# Notebook: a designed minibinder against a bacterial acetyltransferase

The target is [Ribosomal protein bS18]-alanine N-acetyltransferase from Saccharospirillaceae.

Target sequence: MNDHVELHFRAMTLVDVPACLALEAAVTSHPWTVESLQRAFKPYHWSCIAEREGRVVGFCVGLLVADEMSILNVAVAADQQRQGIGSQLLHRAFKACEEAGALEVFLEVRQSNESAQALYHKLDFHVVGIRENYYPRMPEGREHALIMARTI

Starting binder, 89 residues: MSELERKYNRVQREIKRRLDEELDARIDEALSEDEIEEIIRETVEEVVDENLPPEEREERFELFFDIFHAMYIQMGGYSRRRFRRRRRR

Structure prediction before any mutation:
Amino acid sequence: MNDHVELHFRAMTLVDVPACLALEAAVTSHPWTVESLQRAFKPYHWSCIAEREGRVVGFCVGLLVADEMSILNVAVAADQQRQGIGSQLLHRAFKACEEAGALEVFLEVRQSNESAQALYHKLDFHVVGIRENYYPRMPEGREHALIMARTI
Amino acid sequence: MSELERKYNRVQREIKRRLDEELDARIDEALSEDEIEEIIRETVEEVVDENLPPEEREERFELFFDIFHAMYIQMGGYSRRRFRRRRRR
């Protein structure tokens, strides 16, 4: 079982970028560009890689400024989902917030992404805002973004 | 934390404090993205100029502008402040 192989967590490095792009492209219709992912290396950005058997199986990027973190992206490889990897990545973000003295964590999620919303509710996020028609929807139209927050 | 990191942390916390105050004072105006961006630009410029030596200003202005643009515009920081305000009524 994959749950018998230890996950390893570490900061993202430049060599991880192709794997993270490929991982995300397989699980979303609107993946980040290489330029967006390279933001993870700018000041005030936090990142975490989940790795199993030398393979990147998930990642998280946050912006940690003043008293809050914004989760900019979190993704788990399609074949590794529902094994708690997303939860573990977000707990690492919460620890980073505690160490920095941040008080809240924010993220945005498509209204149609029920599985991510369920994860975030389980981690004590709650809806604090709506951005109407924020996300493009394939093949056409747009959908709302839910803004969710968690207190540290 | 180094003394330089402490200096920049004070600057970015002051920028956020001023942005929150300005945006809250104008929350009922339904500001456009362009208006919010200008508030961010002006506030970052003011705080950077007040607190940093000239040789640090351009680099730090660009960094902090990008960060607070991301926070308030791209990640919904203004939208959630308006949402909370309207719900209190």
């Amino acid at each position: 079982m994959n749950d018998h192989v230890e996950l390893h967590f570490r900061a993202m490095t430049l060599v991880d970028v192709p794997a993270c792009l490929a991982l995300e492209a397989a699980v979303t219709s609107h993946p980040w560009t290489v330029e967006s992912l390279q933001r993870a290396f700018k000041p005030y950005h936090w990142s975490c890689i989940a790795e199993r058997e030398g393979r990147v199986v998930g990642f998280c990027v946050g912006l940690l400024v003043a008293d809050e973190m914004s989760i900019l992206n979190v993704a788990v490889a399609a074949d590794q989902q529902r094994q708690g990897i997303g939860s573990q990545l977000l707990h690492r973000a919460f620890k980073a917030c505690e160490e920095a003295g941040a008080l809240e964590v924010f993220l945005e999620v498509r209204q149609s992404n029920e599985s991510a919303q369920a994860l975030y509710h389980k981690l004590d996020f709650h809806v604090v805002g709506i951005r109407e028609n924020y996300y493009p929807r394939m093949p056409e139209g747009r959908e709302h973004a839910l803004i969710m927050a968690r207190t540290i | 934390m180094s003394e330089l990191e402490r200096k920049y942390n004070r600057v970015q916390r002051e920028i956020k404090r001023r942005l929150d105050e300005e945006l809250d004072a104008r929350i009922d105006e339904a500001l456009s993205e362009d208006e919010i961006e200008e508030i961010i630009r002006e506030t970052v410029e003011e705080v950077v100029d007040e607190n940093l030596p000239p040789e640090e200003r351009e680099e730090r202005f660009e960094l902090f502008f990008d960060i607070f643009h991301a926070m308030y515009i791209q990640m919904g920081g203004y939208s959630r402040r308006r949402f909370r305000r309207r719900r209190r009524r």

Every structure and every binding outcome described here was computed by a model; none was measured.

## Step 1: I40V, M71L, S79A and R82L

Four substitutions were made together on the starting design: I40V in helix 2, M71L in helix 3, and S79A and R82L in helix 4. The predicted effect was positive, a plain gain, and all four were carried forward.

The contacts did not explain it. Binder residues 40 and 82 had no steady contact with the target before or after. M71 had packed against the target's V65 and E68, whereas L71 made only light contact with E68 and S70. A79 kept the packing on the target's R131 that S79 had provided, so the serine hydroxyl was probably not essential there. Nearby, M75 lost its contact with S70, and R80 lost its contact with I147. Which of the four substitutions helped cannot be told.

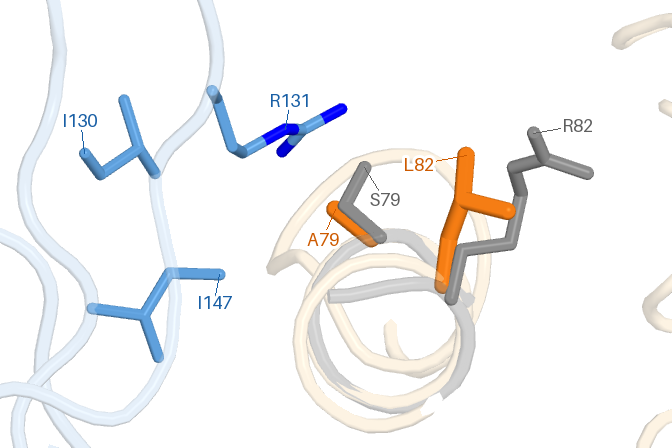
Close-up of S79A and R82L, with the old side chains in gray, the new ones in orange, and the target's I130, R131 and I147 in blue. The close-ups each come from a single predicted structure, whose polar contacts are dashed; the discussion ignores those that don't recur across predictions.

## Step 2: L63E

A single substitution, L63E, was made in helix 3 of the binder. It came out ahead of the incumbent in the prediction, again by a plain margin, and became part of the new incumbent.

L63 had packed on P43 and Y44, in a loop of the target. E63 still packed on Y44 and added a hydrogen bond to it. The likely reason is polarity: glutamate can hydrogen-bond with a tyrosine, and leucine's side chain cannot. Helix 1 of the binder changed too. N9 gained a hydrogen bond to the backbone of A66, while R13 packed on D67 and exchanged its hydrogen bond to the backbone of A66 for one to the backbone of G101.

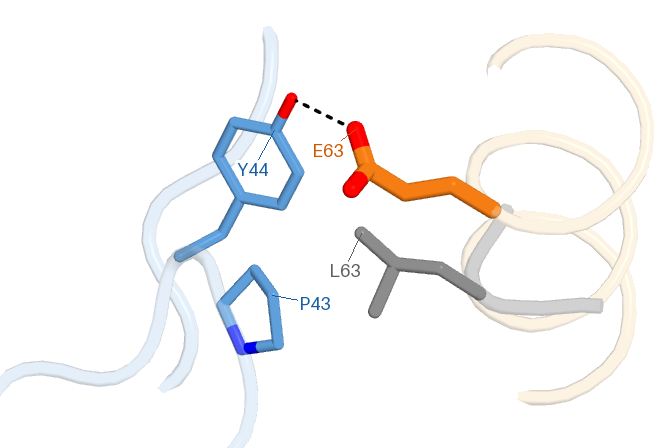
Close-up of L63E beside the target's P43 and Y44.

## Step 3: I67A and Q74G

Two substitutions were made in helix 3: I67A, and Q74G at the helix's end. Predicted affinity rose plainly once more, and both were kept.

I67 had packed on the target's Y44 and V65; A67, much smaller, only grazed Y44, L63 and V65. At position 74, the hydrogen bonds to R131 and Y134 came from the binder's backbone, and they remained with glycine in place. That suggests the glutamine side chain was dispensable. L71 now packed on E68 instead of V65, and M75 packed on S70 and E108. The gain belongs to the pair, and the lost packing at position 67 does not account for it.

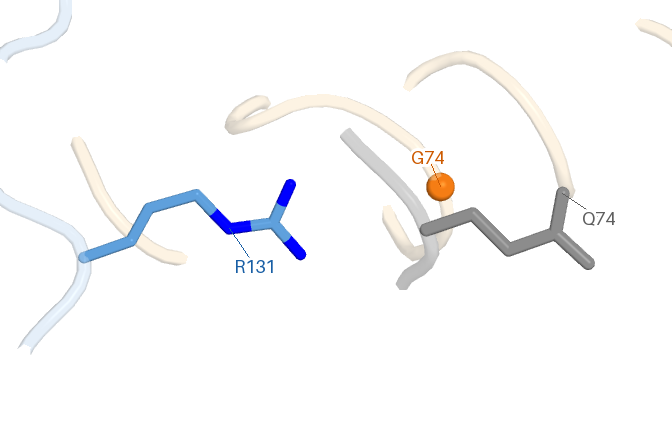
Close-up of Q74G beside the target's R131.

## Step 4: M75P and R87A

M75P fell in the loop between helices 3 and 4, and R87A in helix 4. The prediction gave a large loss, so the incumbent stayed as it was.

In the incumbent, M75 packed on S70, L72 and E108 of the target, and its backbone hydrogen-bonded to R131. P75 kept only slight contact with E108 and Y134. The binder also sat differently, and the backbone hydrogen bonds from I73 and G74 were gone. Proline is smaller and stiffer than methionine, which may be why it filled this site poorly. R87 had no steady contact before or after its change, but the pair was not separated here.

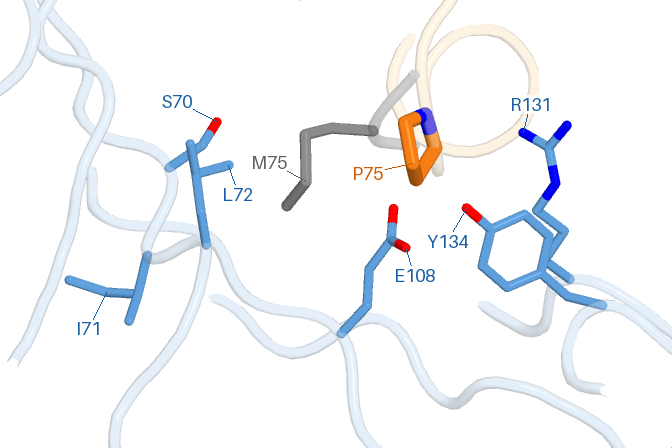
Close-up of M75P with the target's S70, I71, L72, E108, R131 and Y134.

## Step 5: M1Q, E63R, L71E and R86P

This set comprised M1Q at the start of the chain, E63R and L71E in helix 3, and R86P in helix 4. Predicted affinity fell heavily, and none of the four was kept.

Four existing contacts were at stake: M1 on A100, E63 on P43 with its hydrogen bond to Y44, L71 on E68, and the salt bridge from R86 to E132. The model settled on no dependable placement for the new binder, so its contacts cannot be read. One plausible contributor is charge, since L71E set a negative side chain where the target has E68, but the four effects cannot be divided.

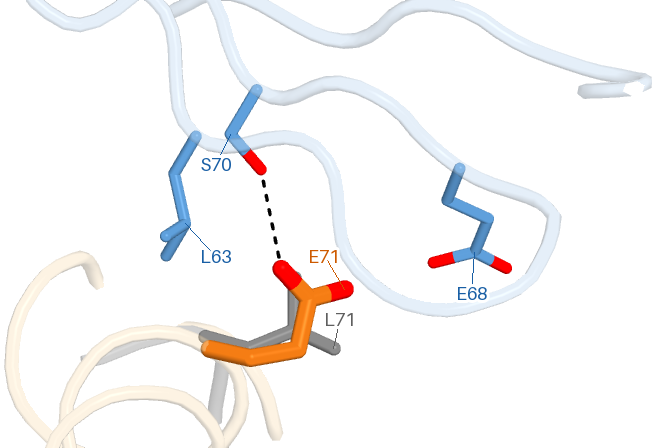
Close-up of L71E with the target's L63, E68 and S70.

## Step 6: R13Q, K16R, L71Y and M75I

R13Q and K16R altered helix 1, L71Y helix 3, and M75I the loop after it. The set came out far behind the incumbent in the prediction and was dropped.

R13 had packed on A66 and D67 and hydrogen-bonded to the backbone of G101. K16 had formed salt bridges with D67 and E68, L71 had packed on E68, and M75 had held its place by S70, L72 and E108. Again no reliable placement emerged. R13Q removed a positive charge close to the acidic D67, which may have hurt; K16R at least preserved its charge. No single substitution can be blamed.

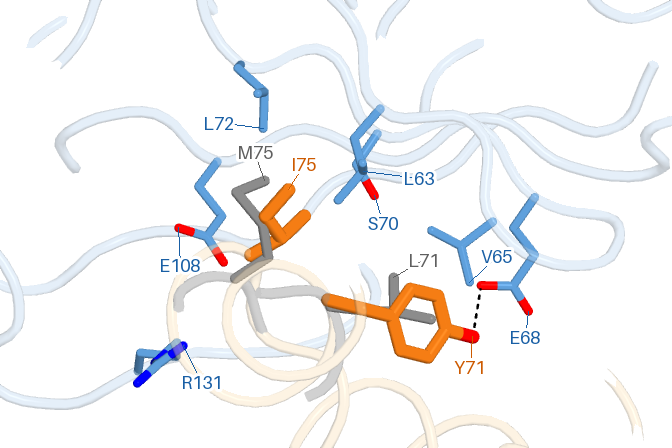
Close-up of M75I and L71Y with the target's L63, V65, E68, S70, L72, E108 and R131.

## Step 7: S32D and M75P

S32D, in a loop far from any steady contact, was paired with M75P. The predicted effect was strongly negative, and the incumbent stood.

P75 barely met Y134, and the contacts of M75 with S70, L72 and E108 disappeared. The binder's position shifted: M1 left A100, R13 lost its hydrogen bond to the backbone of G101, and the backbone hydrogen bond from I73 to R131 was lost. R13 did gain a salt bridge with D67, and R86 packed on V128. Position 32 touched nothing steadily in either version, so the visible losses near R131 fit better with the shorter, stiffer proline.

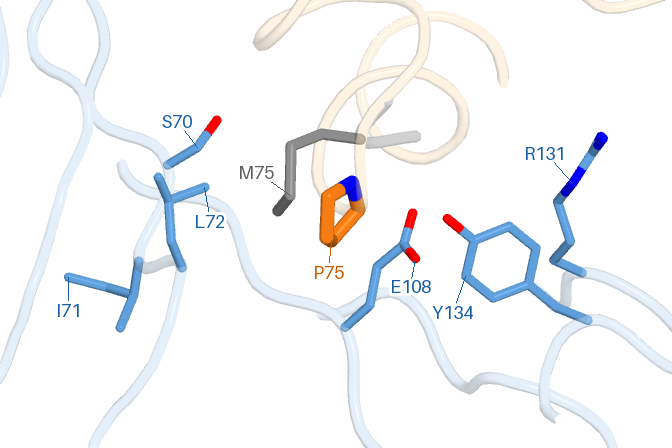
Close-up of M75P, from the pair with S32D, with the target's S70, I71, L72, E108, R131 and Y134.

## Step 8: N9D, F64L, A67S and F83H

These four were spread over three helices: N9D in helix 1, F64L and A67S in helix 3, and F83H in helix 4. A large predicted loss followed, and the incumbent was retained.

N9 had hydrogen-bonded to the backbone of A66, F64 had packed on Y44, and F83 had packed on the strand residues V128, G129 and I130. A67 had made only light contact. The new binder had no trustworthy placement to inspect. Histidine is more polar than phenylalanine and so perhaps a poorer match for V128 and I130, though the other three changes may matter as much.

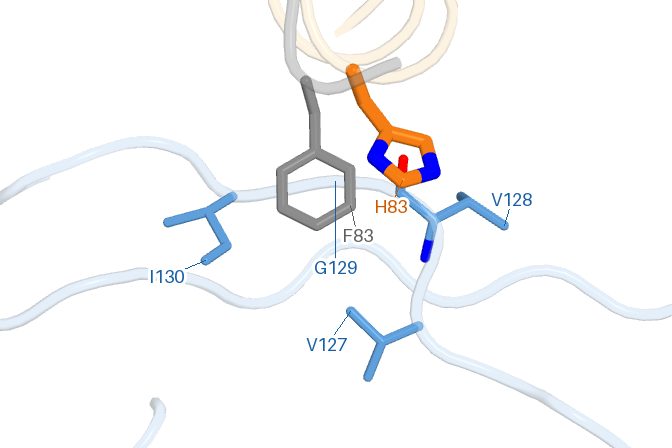
Close-up of F83H, with the variant laid onto the earlier design's pose, and the target's V127, V128, G129 and I130.

## Step 9: M75P

Here M75P was made alone. Predicted affinity decreased sharply, and methionine remained in the incumbent.

P75 packed on E108 but no longer on S70 or L72, and its backbone hydrogen bond to R131 was missing. So were those from the backbone of I73 to R131 and of G74 to Y134, along with E63's hydrogen bond to Y44. New contacts arose elsewhere, including a hydrogen bond from R80 to S70 and a salt bridge from R84 to E68, yet they did not compensate in the prediction. With no partner involved, the loss can be assigned to proline, probably because its short ring cannot cover what methionine covered.

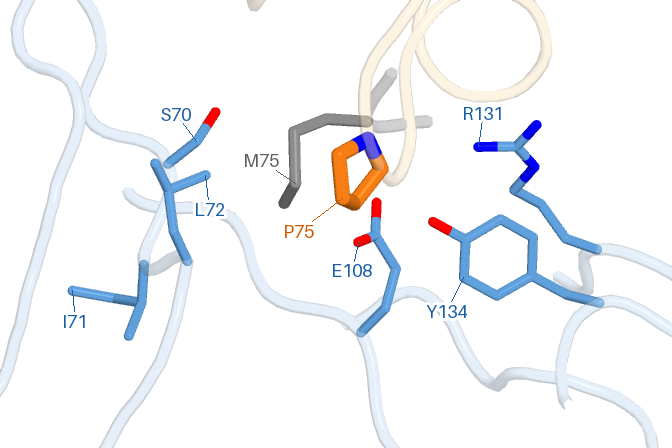
Close-up of M75P as a single substitution, with the target's S70, I71, L72, E108, R131 and Y134.

## Step 10: A25R and M75P

A25R, in helix 1, accompanied M75P. The pair gave another large predicted loss and was not adopted.

Residue 25 made no steady contact as alanine or as arginine. P75 touched E108 and Y134 only lightly, and the binder moved. M1 lost A100, N9 lost its hydrogen bond to the backbone of A66, and Q12 lost V65. Since M75P alone had already cost as heavily, it is enough to explain the result; any effect of A25R stays hidden.

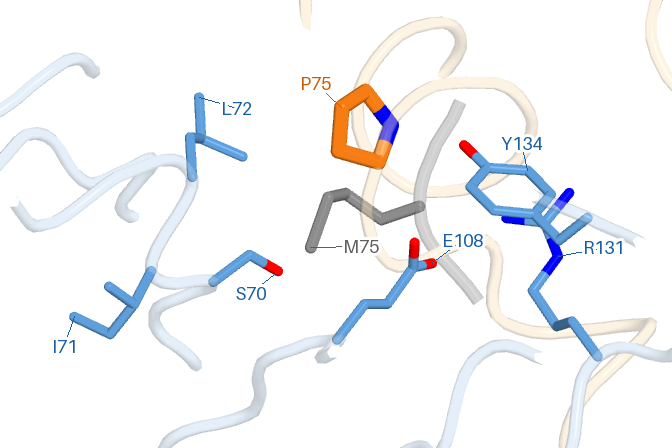
Close-up of M75P, from the pair with A25R, with the target's S70, I71, L72, E108, R131 and Y134.

## Step 11: M75Q

Position 75 was changed alone again, this time to glutamine. The variant came out far behind in the prediction, leaving the incumbent in place.

Glutamine is close to methionine in length but polar. The likely difficulty is that polarity, next to L72 in particular. The model found no dependable placement, so the fate of the contacts with S70, L72, E108 and R131 is unknown.

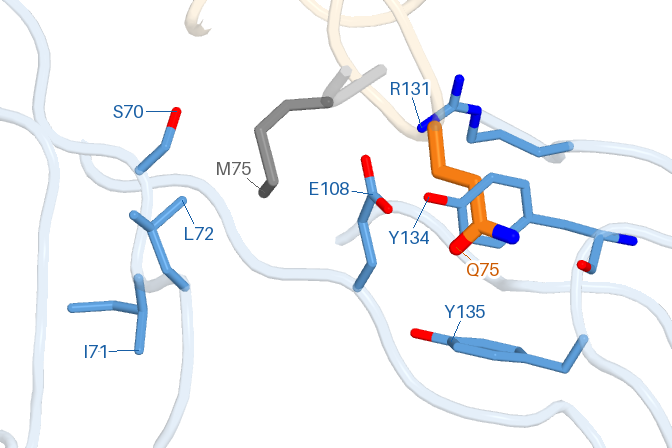
Close-up of M75Q, with the variant laid onto the earlier design's pose, and the target's S70, I71, L72, E108, R131, Y134 and Y135.

## Step 12: R80W

R80W was a single substitution in helix 4. It brought a large predicted loss, and R80 was kept.

R80 had formed a salt bridge with E68 and packed on F106 and V128. W80 only brushed E108. Tryptophan is bulky but uncharged, so it could not replace the salt bridge, a likely reason for the fall. The binder shifted as well, costing N9 and R13 their hydrogen bonds to the backbones of A66 and G101, and L71 its packing on E68.

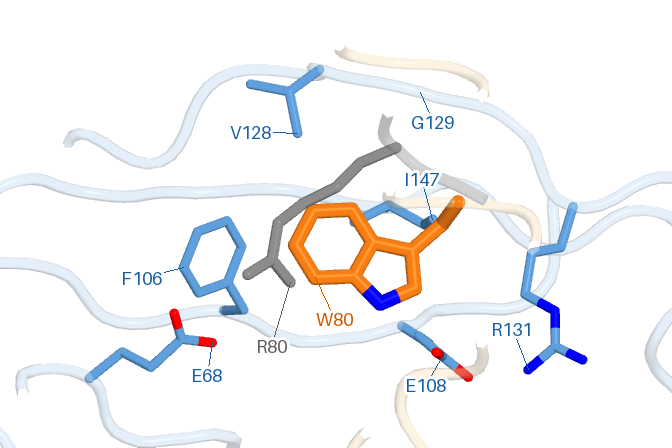
Close-up of R80W with the target's E68, F106, E108, V128, G129, R131 and I147.

## Step 13: H69V and M75P

H69V, in helix 3, was combined with M75P. Predicted affinity again dropped by a wide margin, and the incumbent held.

Residue 69 had no steady contact in either form. P75 was left with faint contact to E108 and Y134, while the backbone hydrogen bonds from I73 and G74 to R131 vanished and Q12 came away from V65. The proline alone could account for this, as its earlier solo test showed, so H69V remains unjudged.

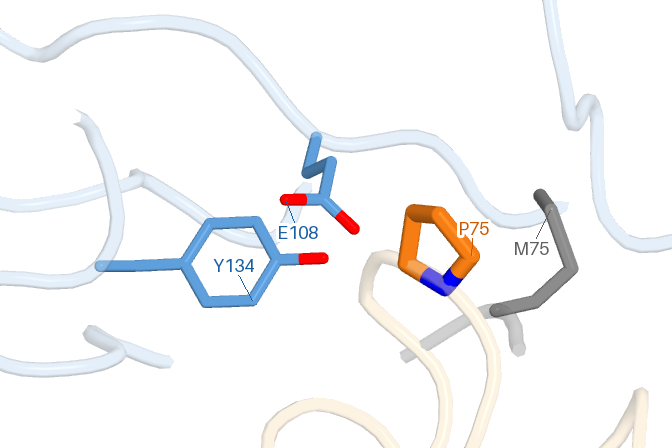
Close-up of M75P, with the old binder laid onto the new pose, and the target's E108 and Y134.

## Step 14: F64M and M75P

F64M, in helix 3, joined M75P. The predicted effect was heavily negative, and neither was carried forward.

M64 still packed on Y44, as F64 had. P75 packed on E108 and Y134 but not on S70 or L72. In a shifted position, Q12 and A67 gained packing on Y44 and A79 on I147, while E63 lost its hydrogen bond to Y44 and the backbone hydrogen bonds of I73 to R131 and G74 to Y134 disappeared. The proline again suffices as an explanation, and F64M cannot be judged separately.

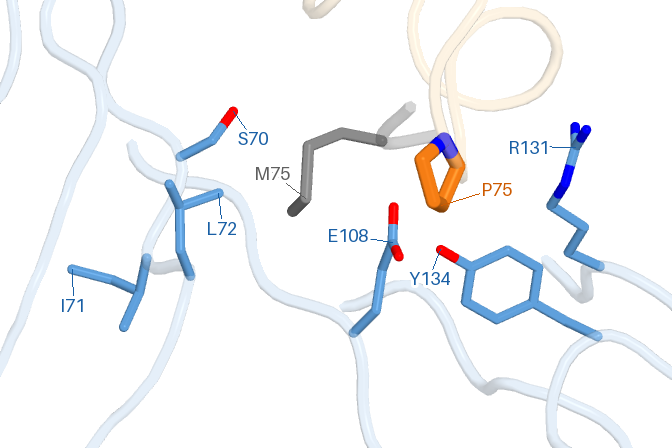
Close-up of M75P, from the pair with F64M, with the target's S70, I71, L72, E108, R131 and Y134.

## Step 15: L71I and A79I

L71I in helix 3 and A79I in helix 4 were tried together. The pair came out behind in the prediction, by a plain rather than a large margin, and the incumbent was unchanged.

I71 packed on V65 instead of E68, and I79 touched I147 as well as R131. M75 gained L107 but lost its backbone hydrogen bond to R131, and G74 lost its own to Y134. The added bulk at position 79 may have disturbed the neighboring loop, though the two substitutions were not separated.

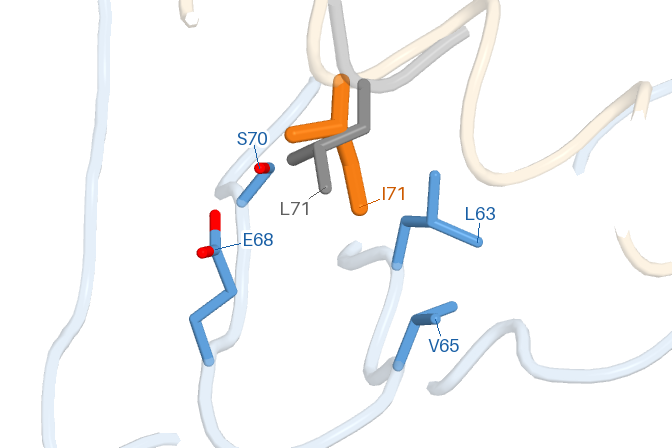
Close-up of L71I with the target's L63, V65, E68 and S70.

## The best design

The best design was the one reached in step 3, carrying I40V, L63E, I67A, M71L, Q74G, S79A and R82L. Its predicted gain over the starting design was large.

Best binder: MSELERKYNRVQREIKRRLDEELDARIDEALSEDEIEEIVRETVEEVVDENLPPEEREERFEEFFDAFHALYIGMGGYARRLFRRRRRR

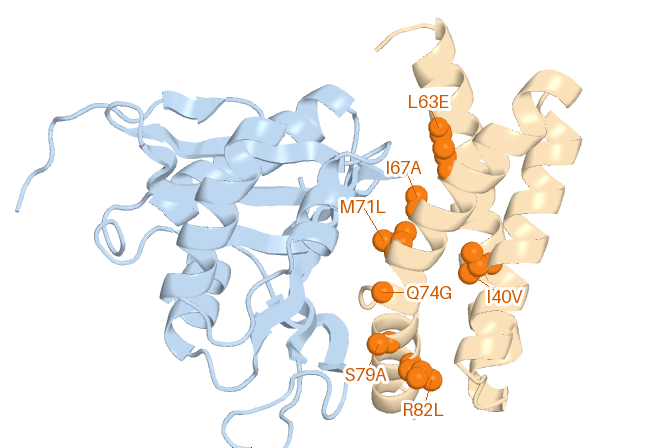
The whole complex, target in pale blue and binder in pale orange, with the side chains that differ from the start as orange spheres.

## What this target wants from a binder

The predictions favor a flexible, nonpolar methionine at binder position 75, against the target's S70, L72 and E108. Proline and glutamine each brought a large predicted loss on their own. Isoleucine was tested only within a losing set, so its case is open.

They also favor positive charge facing the target's acidic D67 and E68. R80 has the clearest support, since R80W failed alone in the prediction. K16 makes salt bridges with both acids, but was tested only in company, as was R13 beside D67.

At position 63, glutamate suits Y44 better than leucine. Glycine is tolerated at 74, where the backbone makes the contacts with R131 and Y134. Small alanines at 67 and 79 belong to the best design, though neither was tested alone.

F83 against V128, G129 and I130, F64 against Y44, and leucine at 71 look worth keeping, with less certainty, because their replacements always came with other changes. Above all, avoid proline at 75, and avoid giving up the charge at 80.